# Mutating a nanobody against a PAAR domain-containing protein

The target is a PAAR domain-containing protein from Burkholderiaceae.

Target sequence: MRKAVVRHGDPTTTGGLVVAQSSKRFDNGKIVALDGDEATCGDCSGIFKILGTGKGMDEKNRCAVVEQDLVLCPCGKNRVLVGKNPGIFIG

Starting nanobody, numbered sequentially along the chain: QVQLVESGGGLVQPGGSLRLSCAASRSISSFLEVGWYRQAPGKERESVASHFDNGKKRYADSVKGRFTISRDNAKNTVYLQMNSLKPEDTAVYYCTTHERGADEFSWGQGTQVTVSS

Predicted structure:
């Protein structure tokens, strides 16, 4: 199943947003998220690492973050989504 | 929804300081994130500093030790103190926020910072 690569500013299932600022790649003006980038959580206070699972695309041994990847925050329910105009897909 | 207005930009010599302000149209106390981005001519927009609702701050490597983000919840205002300015800091600086429940960052109109001798 193809999954979209997540970018800086994309939403999460709890109402947070992805904070991805380490990749040099862009997708429609948004920096691509890599494993270990962070996201906020609508149900938790602070910012937490994303566990990226996007095999087949990586940068300096960090794979891409794809839709539905888990944000490692205390609620255990926070997953990244893809926002508008996804242009990169893996799978 | 939230409206953001930046101020405090201007022309300054290398080594100088500026403080940028960002006034929000309503309370920022519940916002998940407030921050500053910049965009130089011909370059992509980049994050400069972020302040999260648990007090944690993040800075671009190029500004660490020189810039400080802060917030004043009573005034609904976010600040960026910029010290030891360099010509490469020349850019339009944008205030950003993420309100709990919003699906996108909110952005201000930007304020020009020019560092030149």

All structures and effects on binding below are a computer model's informed guesses, and none has been measured.

1. What do nanobody mutations R58Y in CDR2 and F105G in CDR3 do? Prediction: a large loss of affinity against the parent (the best design so far, here the starting one). R58 forms a salt bridge with target E38, and F105 rests on target G9 and L17. Tyrosine lacks the charge and glycine the ring, and the variant cannot be placed reliably. Mutations carry forward only when predicted binding improves, so these are dropped.

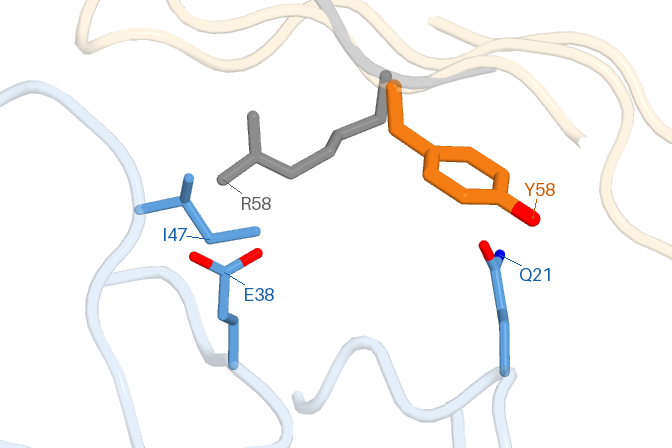
R58Y overlaid on the parent's pose near target Q21, E38 and I47, with the old side chain gray, the new one orange and target residues blue. In every panel, a dashed line is a polar contact in that particular model; some don't hold up in repeat predictions, and the text doesn't count them.

2. How do E33G in CDR1 and D53P in CDR2 fare? Prediction: they are expected to reduce affinity sharply. E33 only grazes target V19 and T40, whereas D53 hydrogen-bonds to target S45 and the G46 backbone. Proline has no carboxylate and constrains the loop, which may explain why no clear binding mode emerges.

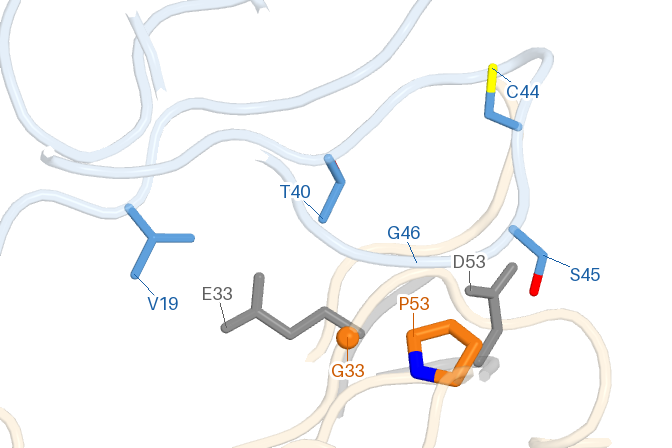
D53P and E33G near target V19, T40, S45 and G46.

3. What follows from two CDR2 tyrosines, F52Y and D53Y? Prediction: binding is greatly reduced, with no dependable pose. F52 lies against target V19, T40 and I47, a largely nonpolar patch. The variant adds a hydroxyl there and swaps the small, hydrogen-bonding D53 for a bulky ring. Either could be responsible.

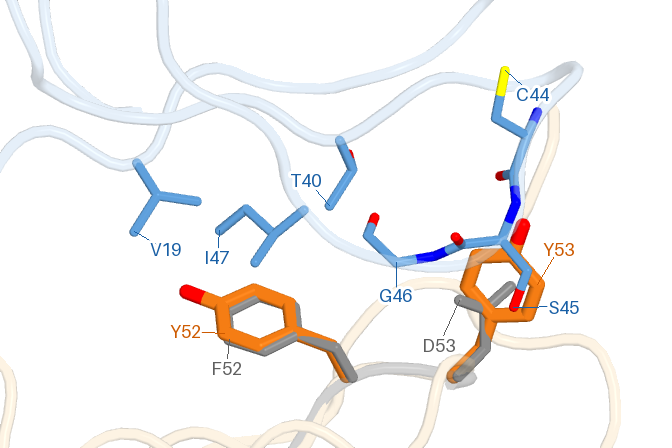
F52Y and D53Y on the parent's pose, near target V19, T40, S45 and I47.

4. What about F52L with R100W in CDR3? Prediction: a large loss, leaving the placement uncertain. Leucine keeps position 52 hydrophobic but gives up the flat ring. R100 hydrogen-bonds to the backbone of target G42, and rigid tryptophan probably cannot copy arginine's reach.

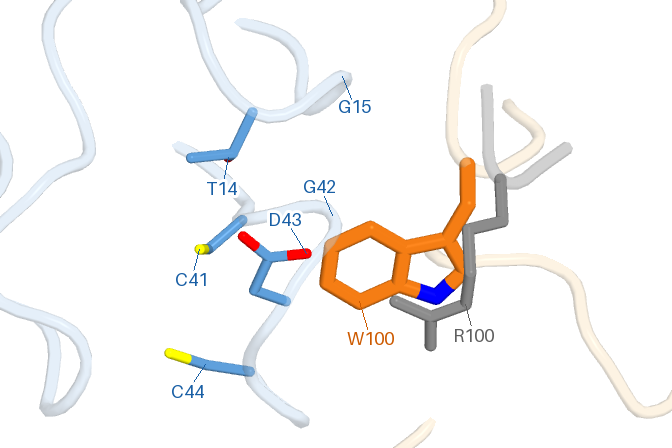
R100W on the parent's pose, near target C41, G42 and D43.

5. How does F52I pair with G101R? Prediction: affinity falls steeply, and the model cannot settle on a complex. Branched isoleucine may cover target V19, T40 and I47 poorly. G101 just brushes target G15, so arginine could also crowd that spot or reshape CDR3.

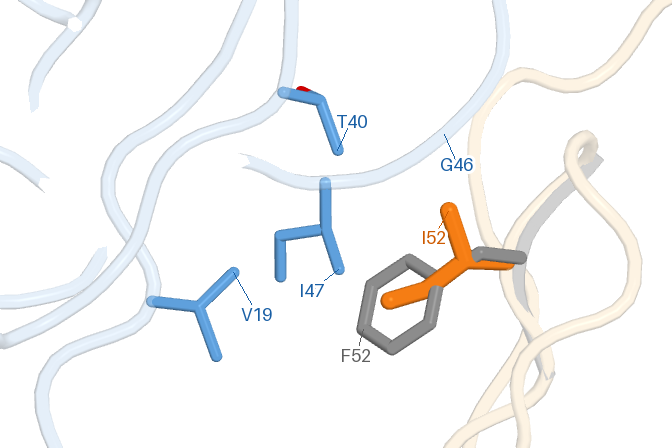
F52I on the parent's pose, near target V19, T40 and I47.

6. What is the effect of L32I in CDR1 and E104D in CDR3? Prediction: they are expected to enhance affinity, and this variant becomes the parent. L32 touches target T40 and C41, while I32 keeps only T40. The shorter D104 gives up the salt bridge with target K84 and merely skims target L17. Nearby, R100 now bonds to the target backbone at C41 as well as G42. The mutated residues' own contacts do not explain the gain.

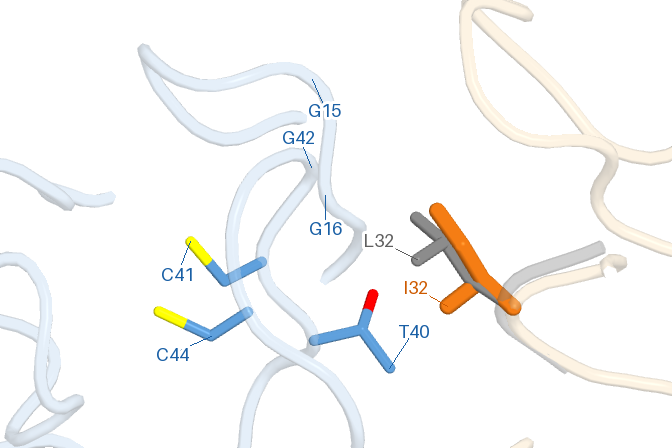
L32I near target T40, C41 and G42.

7. What happens with I32H, H98T and R100Y? Prediction: binding is much weaker, with no trustworthy pose. In the parent, I32 meets target T40, H98 lies over target G16 and L17, and R100 bonds to the target backbone. A more polar residue at 32, a shorter one at 98 and an uncharged ring at 100 could each disturb this cluster.

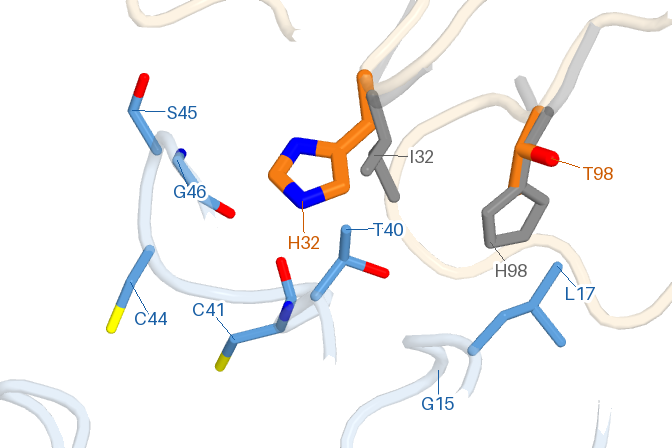
I32H and H98T on the parent's pose, near target G15, L17 and T40.

8. How do S50P and F52Y change things? Prediction: binding is reduced, though the variant still docks. P50 loses serine's faint contact with target Q21, and Y52 keeps target T40 and I47 but leaves V19. N54 gains contact with target S45, while the hydrogen bonds from D53 to S45 and from R100 to target C41 disappear. Since Y52 can be accommodated here, D53Y may be the greater problem in variant 3.

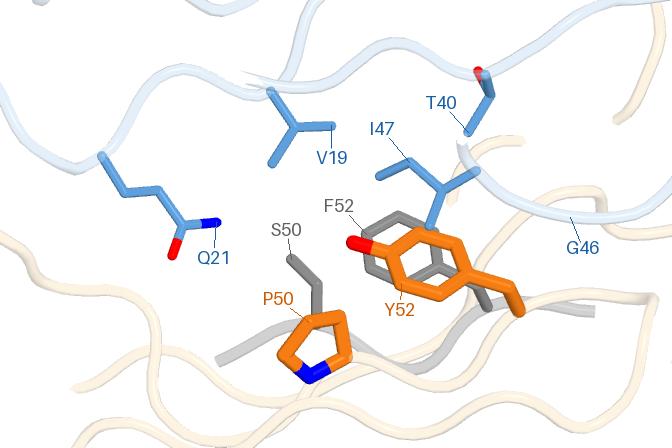
F52Y and S50P near target V19, Q21, T40 and I47.

9. What do F52I and R58Q do together? Prediction: a large loss, with no reliable docking. Glutamine can hydrogen-bond but cannot form a salt bridge with target E38, and isoleucine removes the ring from target V19, T40 and I47. Their separate costs are unknown.

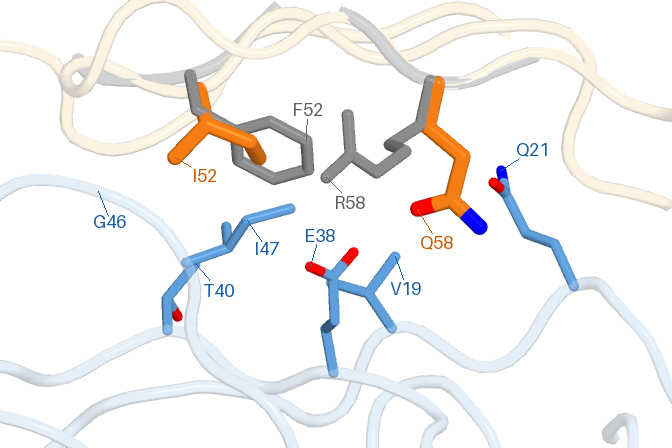
F52I and R58Q on the parent's pose, near target V19, E38, T40 and I47.

10. What comes of E33M, R58V and Y59H? Prediction: affinity is strongly reduced, and the pose is unresolved. E33 and Y59 make only glancing contacts, the latter with target Q21. The likelier cause is valine, which has neither the length nor the charge to pair with target E38.

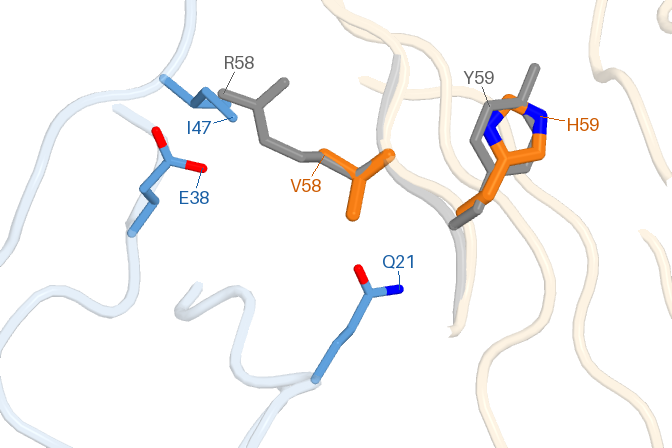
R58V and Y59H on the parent's pose, near target Q21, E38 and I47.

11. How does the nanobody respond to F52W, D53L and D103F? Prediction: a steep loss, with no convincing complex. Tryptophan may be too large for the patch under F52, and leucine cannot make D53's hydrogen bonds to target S45 and G46. D103, which only brushes target L17, also becomes bulky and nonpolar.

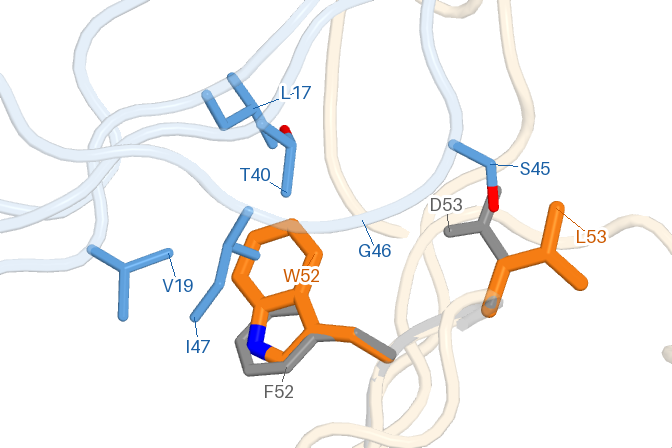
F52W and D53L on the parent's pose, near target V19, T40, S45 and I47.

12. What about S50I, D53K and R58Q, all in CDR2? Prediction: these are expected to reduce affinity greatly, and the binding mode is uncertain. Isoleucine adds bulk near target Q21, lysine reverses the charge beside target S45, and glutamine removes the charge facing target E38. The loop's polar contacts probably suffer together.

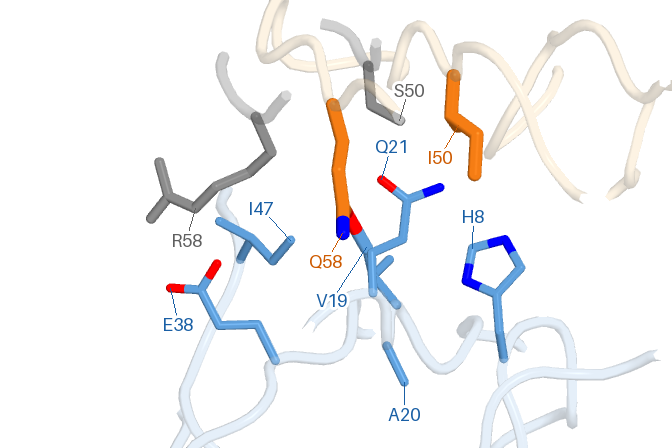
R58Q and S50I near target V19, Q21 and E38.

13. What if I32L is combined with R58Y? Prediction: a large loss, without a credible pose. Leucine at 32 is compatible with docking in the starting design, where it touches target T40 and C41. That points to R58Y, shared with variant 1, and the missing salt bridge to target E38.

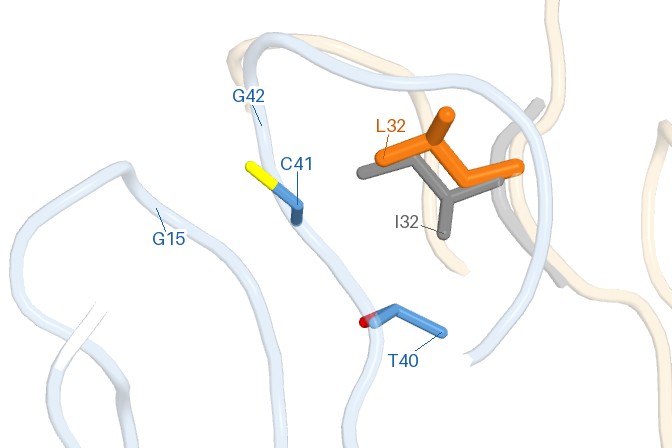
I32L on the parent's pose, near target T40, C41 and G42.

14. How do R58W and H98K perform? Prediction: binding is far weaker, and the nanobody finds no firm placement. Tryptophan offers target E38 no charge. Lysine brings a positive charge to a different site, where it may fit target G16 and L17 less well than histidine's flat ring.

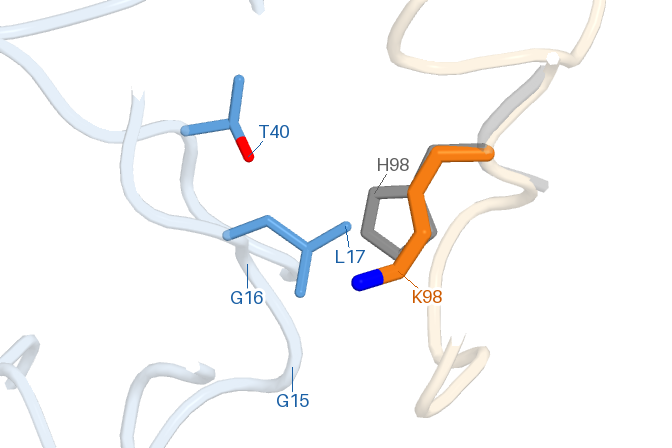
H98K on the parent's pose, near target G15, G16 and L17.

15. What results from I32Y, D53N and R100S? Prediction: affinity drops heavily, with the pose in doubt. Tyrosine adds bulk at target T40, and serine is probably too short to reach the target backbone at C41 and G42. Asparagine keeps D53's shape without its charge, but its own effect is hidden among the others.

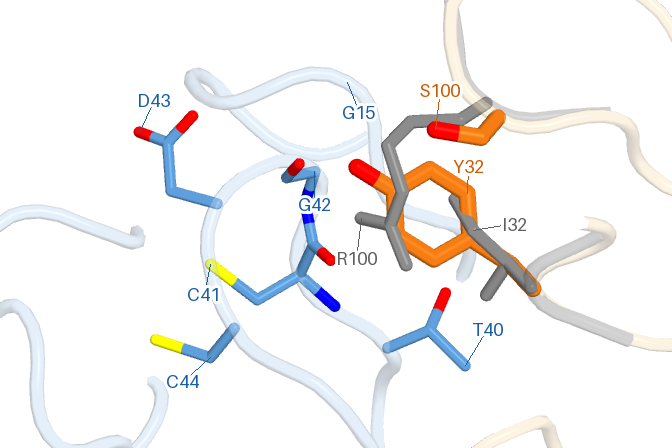
I32Y and R100S on the parent's pose, near target T40, C41 and G42.

16. What do F52L, D53Y and R58K do? Prediction: a large loss, with no dependable arrangement. Lysine could in principle still pair with target E38. However, the ring against target I47 and the carboxylate at target S45 go too, so this says little about lysine alone.

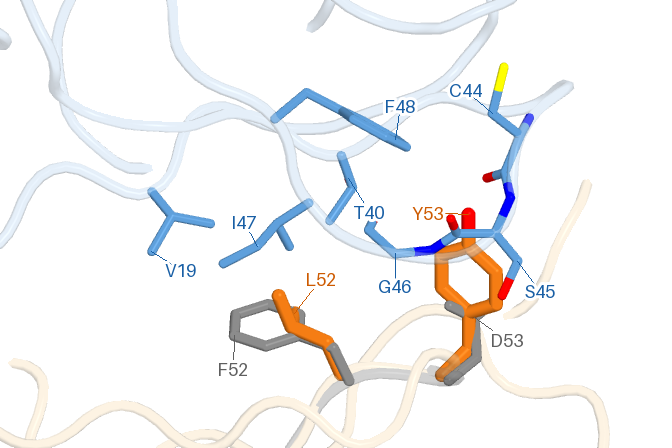
D53Y and F52L on the parent's pose, near target V19, T40, S45 and I47.

17. How does F52I fare alongside D53E? Prediction: binding is sharply reduced, again without a clear pose. Glutamate keeps the charge, but its extra length may misalign the bonds to target S45 and G46. F52I also appears in variants 5 and 9, so it could account for the loss itself.

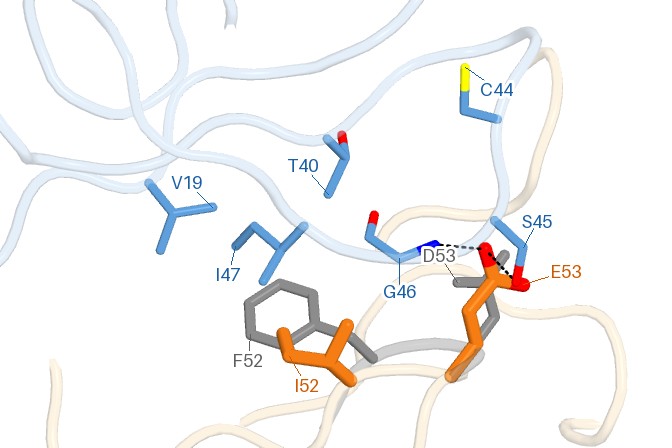
D53E and F52I near target V19, T40, S45 and G46.

18. What is the effect of D103T, D104E and F105Y in CDR3? Prediction: a large gain, and all three are kept. Y105 lies against target G9 and L17, where the parent's F105 meets only L17. T103 lightly touches target P11 as well as L17, and E104 skims L17 without recovering the K84 salt bridge. H98 gains a hydrogen bond to the target G15 backbone, suggesting a better-seated CDR3, though no single mutation can be credited. As in variant 8, N54 gains contact with target S45 and the D53–S45 and R100–C41 hydrogen bonds vanish, so those bonds appear dispensable.

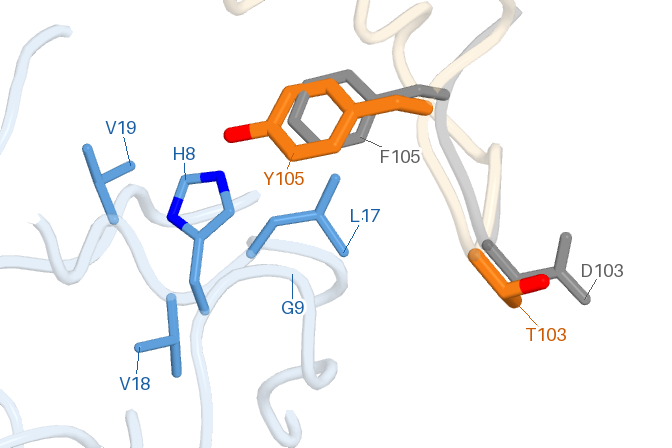
F105Y and D103T near target H8, G9 and L17.

Variant 18 is the best design overall, differing from the start by L32I, D103T and F105Y. Its predicted binding is greatly improved, and its modelled interface is moderately confident.

Final sequence: QVQLVESGGGLVQPGGSLRLSCAASRSISSFIEVGWYRQAPGKERESVASHFDNGKKRYADSVKGRFTISRDNAKNTVYLQMNSLKPEDTAVYYCTTHERGATEYSWGQGTQVTVSS

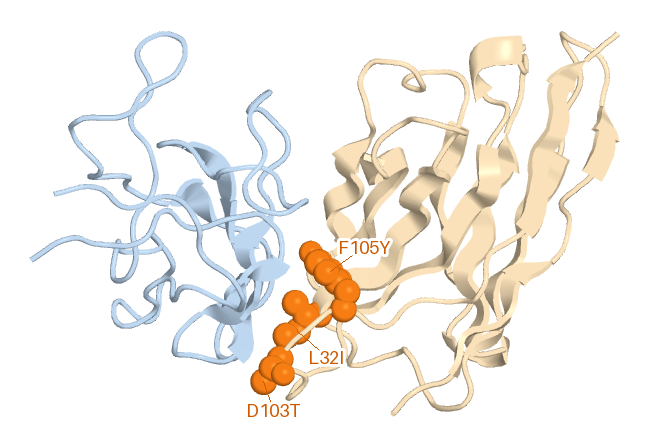
The whole final complex, with the target pale blue, the nanobody pale orange and side chains that differ from the start as orange spheres.

What does this target want from a binder? In CDR2, the predictions favor phenylalanine at 52 against target T40 and I47, the small polar D53 and N54 beside target S45 and G46, and arginine at 58 opposite target E38. In CDR1, they favor an aliphatic residue at 32 on target T40. In CDR3, they favor H98 along target G15 to L17, R100 reaching the target G42 backbone, and an aromatic ring at 105 over target G9 and L17, best as tyrosine alongside T103 and E104. Framework residues Y37, E44 and S47, never mutated, meet target H8, F26 and Q21 respectively.

The predictions argue against replacing F52, D53, R58, H98 or R100, since every variant that does so is expected to bind less well. Mutations always come in groups, however, so the importance of each position is an inference. The salt bridge to target K84 appears unnecessary, and both predicted gains include changes within positions 103 to 105.